# Designing a minibinder against a Planococcaceae single-stranded DNA-binding protein

The site on this target, a single-stranded DNA-binding protein from Planococcaceae, posed a problem of mixed chemistry. Its strands exposed aliphatic and aromatic side chains among arginines, lysines and acidic residues, so a binder had to cover greasy surface while accommodating the charges around it.

Target sequence: MNQVGIVGRLTKDPVTRVMNEGRVHTSFIVAISRNYKNQKGDVETDFVLCSTWGRPAHNVSKYCRKGSLVAVTGRLQSRHYDKDDGTRIYVTEVQGDQIRFLDKKKAAEEETARKQQEPQSEEDFDFQPPGTEQVNV

Starting binder, 67 residues: GPLSPELEKKEREIHKKLTEQMMEKMIKLIEENGGKADEKLFDKFGEALEKYGDAMAKAMDEAAANQ

The two are predicted to dock like this:
């Protein structure tokens, strides 16, 4: 069984590409801060490359931006890189099967828009207000 | 999906190779940035991601066209 879940924030906007046959690929890097300090007193951050295809890829491109808080569920792919001194470094990619968008600010913004905060009526009044001009002294 | 087994295998190999290169680049960028999680590093991640996405799309399209 190969299944993982991570929670963290996007370091930059996701990168999306559409293949000639119409498949969508989206990649992004999730920053995950540890909940403890190292020996220097610093909080270390883990960076996880995430890759996803299809409908999840489209949804990430639509709903995620730099700083978005996400939960990514998928499969780990372990890679390694050998340094010049013979040290082997192991790195992990997540192939995302499900991405959940956890940013509460986005939900609040949708609710505010639903409450008729539409600028249609406000845009007509954006000048120095007519009341200001109508008060000539 | 409906892809031939040969094309599916080739696509997995492309994904693996490009992802290894991208992760190698990420490690180098982190080391060059002194291990700090700051906007300078994040900007470089963004630039590398753009190139990774372009390479992925190009390689997958070429593999499909040669089937």
């Amino acid at each position: 069984m190969n299944q993982v879940g991570i929670v963290g924030r996007l370091t930059k906007d996701p990168v999306t590409r559409v293949m000639n046959e119409g498949r969508v690929h989206t990649s992004f890097i999730v920053a995950i801060s540890r909940n403890y300090k190292n020996q220097k007193g610093d909080v270390e951050t883990d960076f996880v490359l995430c890759s996803t295809w299809g409908r999840p890829a489209h949804n990430v491109s639509k709903y995620c931006r730099k700083g978005s808080l996400v939960a990514v569920t998928g499969r780990l792919q372990s890679r390694h890189y050998d340094k010049d001194d013979g040290t082997r470094i192991y790195v992990t990619e997540v192939q995302g099967d499900q991405i959940r968008f956890l940013d509460k600010k986005k939900a609040a913004e949708e609710e505010t828009a639903r409450k008729q905060q539409e600028p249609q009526s406000e845009e007509d009044f954006d000048f120095q207000p007519p009341g200001t001009e109508q008060v000539n002294v | 999906g409906p892809l031939s087994p040969e094309l599916e295998k080739k696509e997995r190999e492309i994904h693996k190779k490009l992802t290894e290169q991208m992760m190698e680049k990420m490690i180098k960028l982190i080391e060059e940035n002194g291990g700090k999680a700051d906007e300078k590093l994040f900007d470089k991640f963004g630039e590398a991601l753009e190139k990774y996405g372009d390479a992925m799309a190009k390689a997958m399209d070429e593999a499909a066209a040669n089937q």

The starting design laid two helices, joined by a loop, across those strands. Each round applied one or two swaps to the current lead, meaning the best design so far. All structures and binding effects described here came from computation, and none was measured.

1. M60→R was predicted to render the binder far less potent at binding the target. In helix 2, the methionine had rested against target W53, and the variant could not be placed on the target with confidence. The tryptophan probably suited a flexible, nonpolar partner better than a charged group that is costly to strip of water.

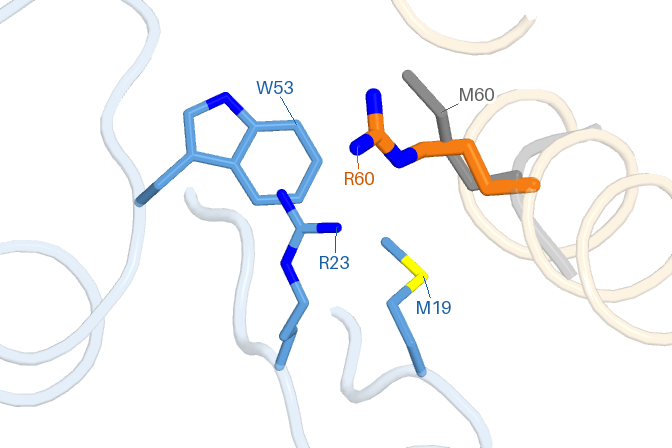
Binder M60→R beside target M19, R23 and W53, with the old side chain gray, the new one orange and target residues blue. Only one of the repeated predictions is pictured each time, with dashes for its possible hydrogen bonds; the text goes by what most predictions agree on, which may be fewer bonds.

2. E39→Q was computed to be a strongly affinity-reducing change. This helix 2 glutamate had formed a salt bridge with target K66, and no reliable binding arrangement emerged without it. Glutamine has nearly the same shape but is neutral, which pointed to the negative charge as the useful feature.

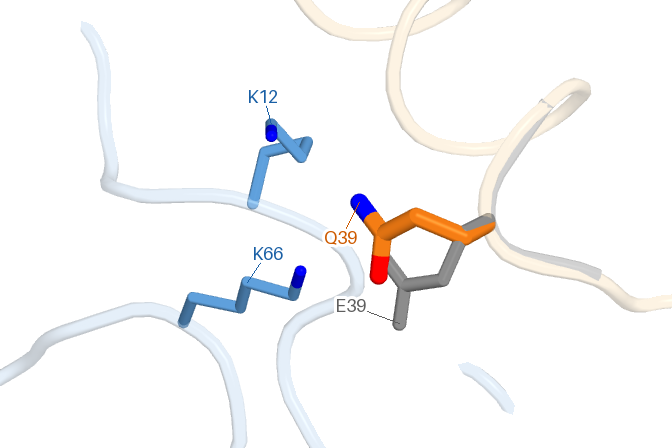
Binder E39→Q with target K12 and K66.

3. Following L41→Q and D61→E, both in helix 2, the target was expected to be bound far worse than by the current lead. Binder L41 had touched target F47, while binder D61 had hydrogen-bonded to target N20, close to the like charge of target E21. The variant's placement was uncertain. Either a polar group in a greasy contact or a longer acid near another acid could have been responsible.

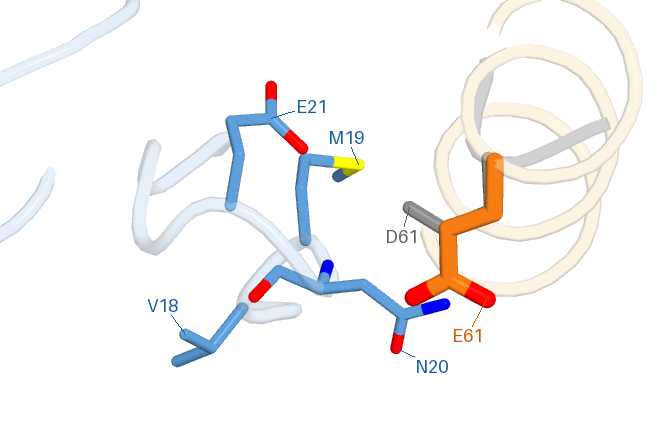
Binder D61→E with target V18, M19, N20 and E21.

4. When the binder underwent E50→P, its complex with the target was predicted to form far less readily. The glutamate had lain against target V15 and held target R17 through both a salt bridge and a backbone hydrogen bond. No dependable complex was obtained with proline, which cannot pair with a charge and probably distorted the middle of helix 2 as well.

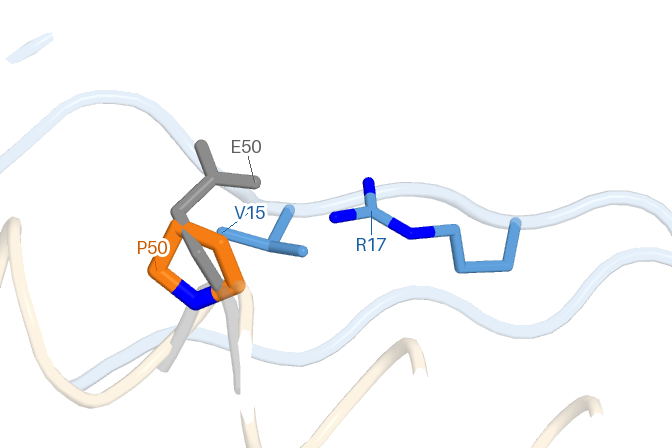
Binder E50→P with target V15 and R17.

5. A37→T and F42→I together rendered the binder far less potent, according to the prediction. The loop alanine had sat against target T45, and the helix 2 phenylalanine had covered target T11, K12 and F47. The variant had no well-defined pose. Branching close to the backbone may have crowded the loop, or the loss of the ring may have left a gap, but the two effects were not separated.

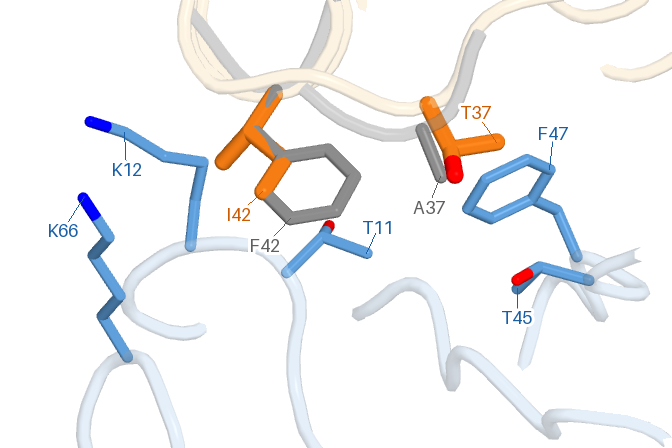
Binder A37→T and F42→I with target T11, K12, T45, F47 and K66.

6. The variant with F42→Y and D61→N, both in helix 2, was modelled as a strongly affinity-enhancing change. Tyrosine kept the ring's contacts with target T11, K12 and F47. Asparagine kept the hydrogen bonds to target N20, including the one to its backbone, while removing the negative charge near target E21. Relief of that repulsion was a plausible explanation, although neither swap was tried alone. Both were carried forward in the new lead.

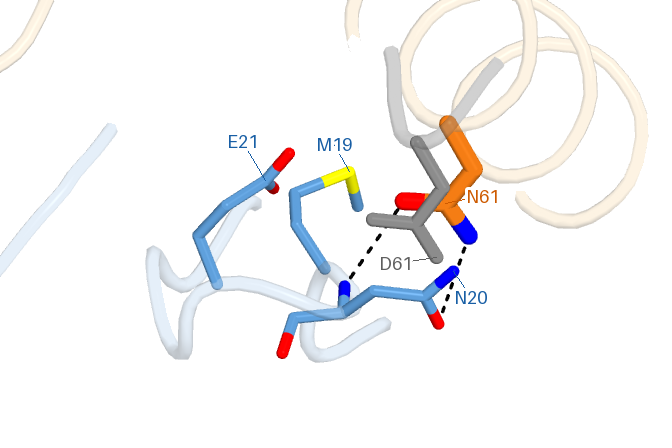
Binder D61→N with target M19, N20 and E21.

7. Following E24→K, the target was predicted to be bound better than by the current lead. This helix 1 position leaned on target Y81 before and after, so the direct contacts did not explain the gain. A positive charge may have been more compatible with the nearby target acids D82 and D84. The swap joined the lead.

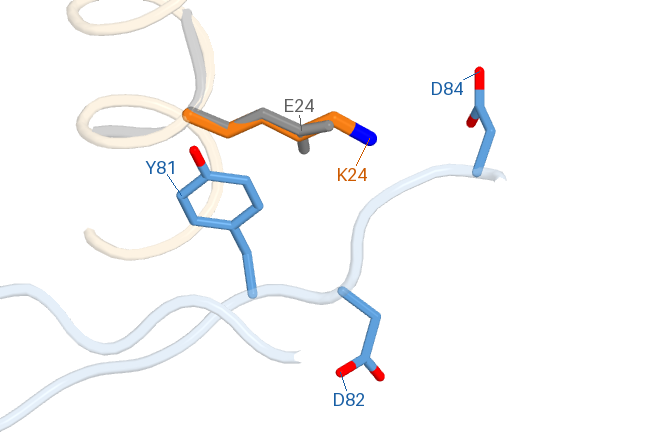
Binder E24→K with target Y81, D82 and D84.

8. With E20→R in helix 1, the complex was expected to form less readily. The glutamate had contacted target R79 and H80, whereas arginine kept target H80 and exchanged target R79 for Y81. Bringing a positive charge toward the target's arginine was a likely cost, and the lead kept its glutamate.

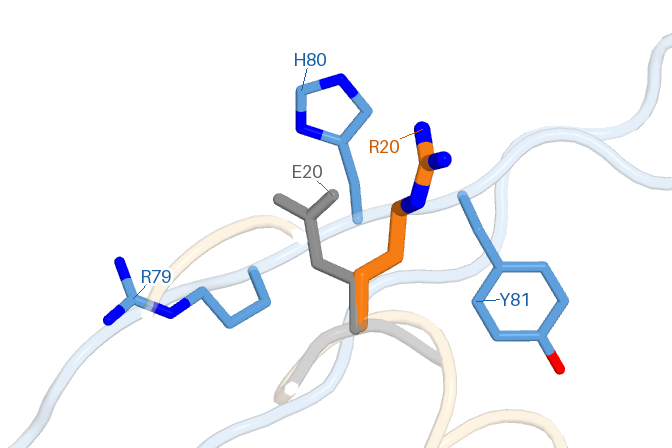
Binder E20→R with target R79, H80 and Y81.

9. L18→F was computed to make the binder far less potent. In the current lead, this helix 1 leucine nestled against F127 and P129 in the target's C-terminal tail. The variant gave no trustworthy pose. Since phenylalanine is also hydrophobic, its larger, rigid ring was probably the difficulty.

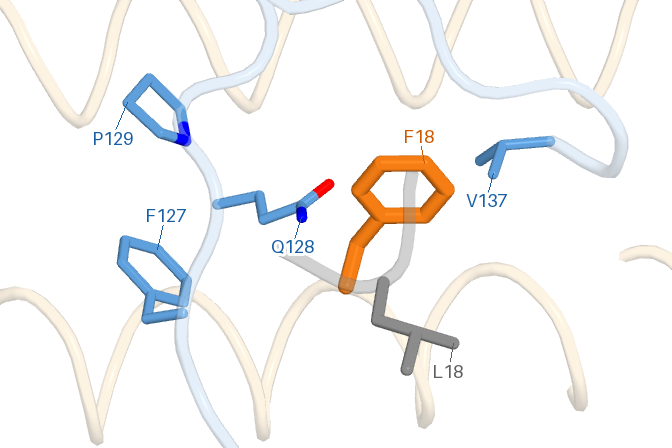
Binder L18→F with target F127, Q128, P129 and V137.

10. E47→R combined with A48→S was predicted to be a strongly affinity-reducing change. These helix 2 residues had only grazed target Q120 and F127, respectively, yet the variant could not be positioned reliably. Such marginal contacts did not account for so large a loss.

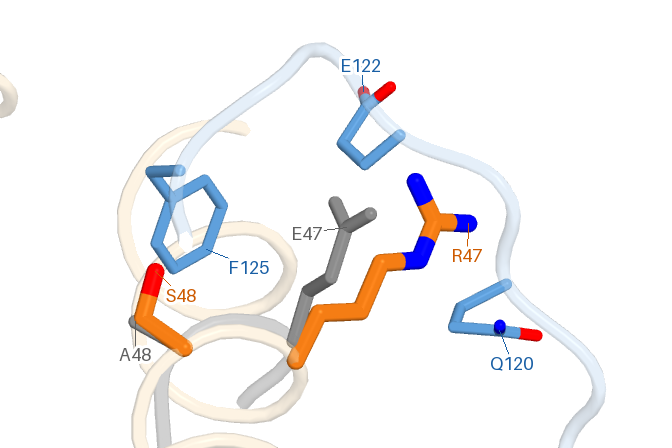
Binder E47→R and A48→S with target Q120, E122 and F125.

11. After L18→T, modelled binding was far worse than for the current lead. No convincing complex remained once the leucine facing target F127 and P129 was replaced by a smaller, more polar residue less suited to a helix. Taken with round 9, this suggested that the position depended on leucine's size and shape as well as its hydrophobicity.

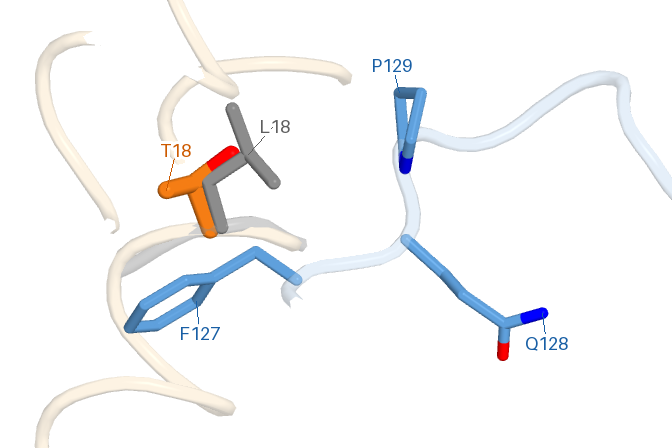
Binder L18→T with target F127, Q128 and P129.

12. When the binder underwent E47→P and L49→W, the complex was computed to form far less readily. Binder E47 had merely brushed target Q120, but binder L49 had fitted against target V15, S27, F28 and I29. The variant's binding mode was unresolved. Proline could have disrupted helix 2, tryptophan could have overfilled the space against the strands, or both.

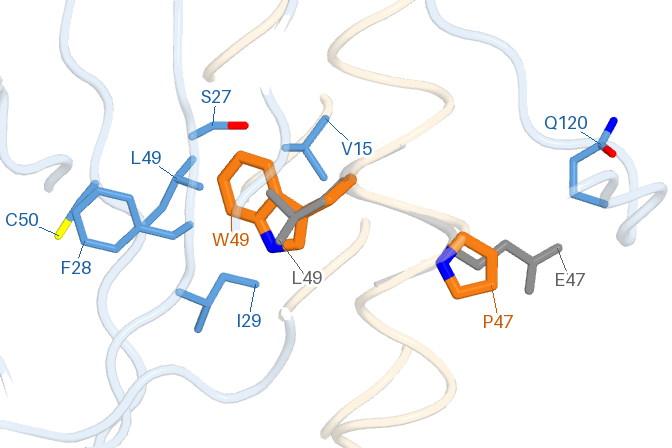
Binder L49→W and E47→P with target V15, S27, F28, I29 and Q120.

13. I14→L left the binder's predicted potency about the same. The helix 1 isoleucine had touched target P130, whereas leucine found no lasting partner. Elsewhere, binder H15 gained a hydrogen bond to target Q95. The two changes may have offset each other, or both may have mattered little. The swap was not kept.

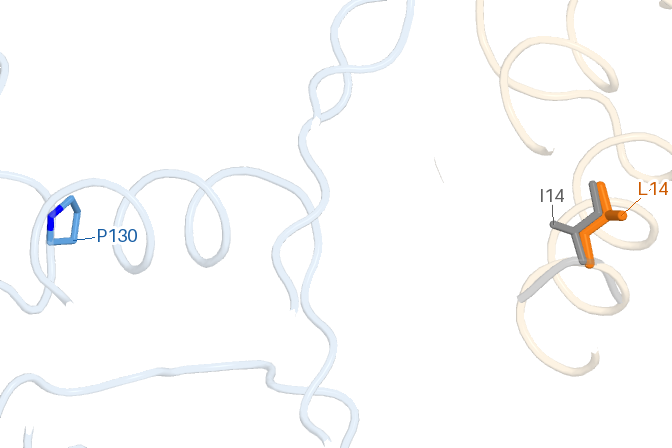
Binder I14→L with target P130.

14. The K16→M and K44→N variant was an affinity-reducing change in the modelled complex. In helix 1, methionine retained the lysine's contact with target R79 and added target Y81, while binder position 44 in helix 2 made no persistent contact either way. The binder shifted, with its E20 moving from target H80 to Y81 and its I27 leaving target Y81. Accommodating methionine may have caused that shift, but the pairing left the cause uncertain.

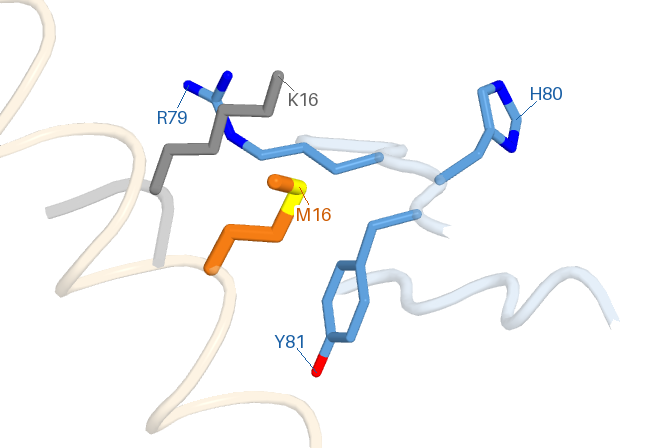
Binder K16→M with target R79, H80 and Y81.

15. Following D43→V, the target was expected to be bound far more weakly than by the current lead. The helix 2 aspartate had formed a salt bridge with target K12, and the valine variant had no clear placement. As in round 2, depriving a target lysine of its acidic partner appeared costly.

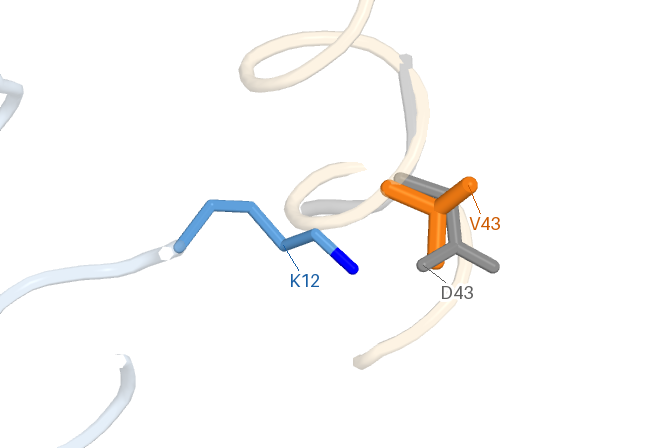
Binder D43→V with target K12.

16. With K44→E, the complex was predicted to form about as readily as before. Neither side chain engaged the target consistently, which probably explained why this helix 2 position tolerated a full charge reversal. The lead kept its lysine.

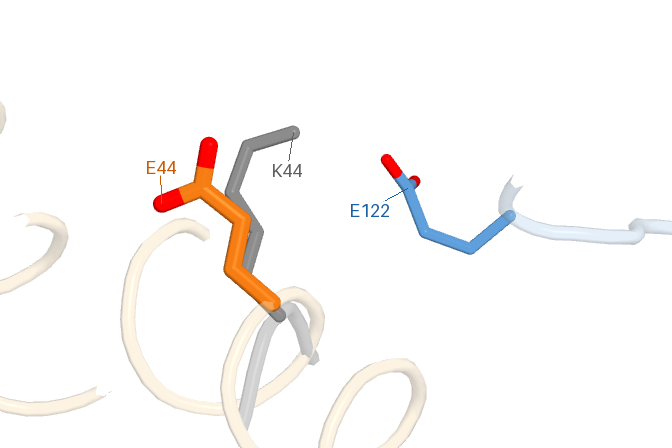
Binder K44→E with target E122.

17. E11→D and F45→N were computed to render the binder far less potent. The helix 1 glutamate had formed a salt bridge with target R23, and the helix 2 phenylalanine had pressed against target T11, I29 and F47. No credible pose was found for the variant. The shorter acid may have fallen short of its partner, and asparagine may have left hydrophobic surface uncovered, though neither swap could be singled out.

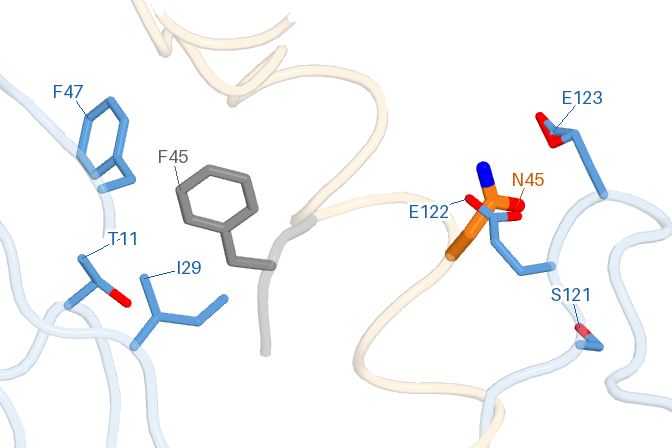
Binder F45→N with target T11, I29, F47 and S121 to E123.

18. K16→A was predicted to be an affinity-enhancing change. The lysine had contacted only target R79, whereas alanine sat against target R79, H80 and Y81. Binder H15 gained contact with target W53, and binder E13 reached target Y81, albeit near the like charge of target D82. Binder E20 left target H80, and binder K24 and I27 left target Y81. Methionine had also removed the positive charge in round 14, without a gain for that pair, so alanine's small size may have helped by letting helix 1 settle closer. The swap was kept.

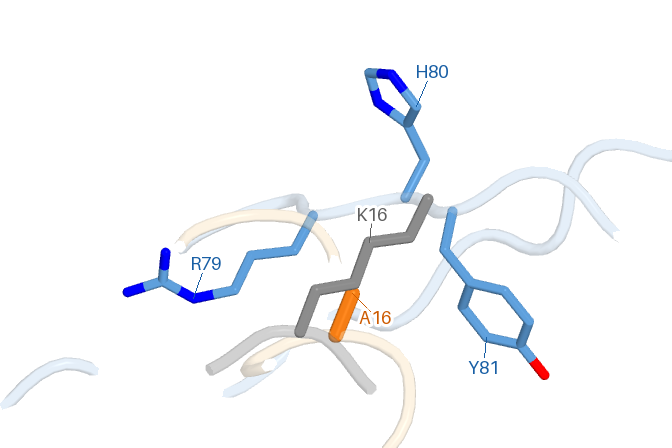
Binder K16→A with target R79, H80 and Y81.

The best design overall carried K16→A, E24→K, F42→Y and D61→N. It was predicted to bind far better than the starting design, and its interface was modelled with confidence.

Final binder sequence: GPLSPELEKKEREIHAKLTEQMMKKMIKLIEENGGKADEKLYDKFGEALEKYGDAMAKAMNEAAANQ

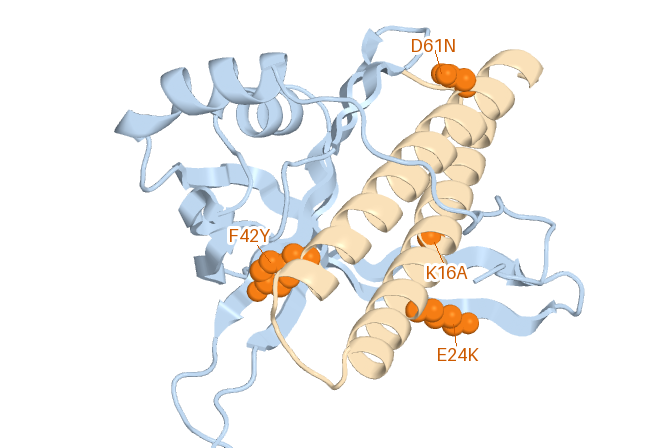
The whole final complex, with the target pale blue, the binder pale orange and the side chains that differ from the start as orange spheres.

## What the predictions favored

The predictions favored a hydrophobic binder face over the target's strands. Binder M22, M23, M26, I30, L41, Y42, F45 and L49 covered the surface around target I29, F47, L49 and V91, while binder M56 and M60 met target W53. Single swaps supported methionine at binder position 60 and leucine at 18, the latter facing F127 in the target's tail. The case for leucines at binder positions 41 and 49 and aromatic rings at 42 and 45 rested on paired swaps and was less certain.

Around that face, the predictions favored acids opposite the target's basic residues. Binder E39 paired with target K66, binder D43 with target K12 and binder E50 with target R17, and the one replacement tried at each brought a large predicted loss. Near the target's own acids, the better designs carried a neutral hydrogen-bonding amide at binder position 61, introduced together with Y42, and a lysine at 24. Beside target R79 to Y81, a small side chain was preferred at binder position 16, and glutamate over arginine at 20.

The changes to avoid, on these predictions, were removing salt-bridge acids, putting proline into helix 2, adding polarity or charge to hydrophobic contacts, and changing the size of closely fitted leucines. Binder positions 14 and 44 each tolerated a single swap but offered no predicted gain.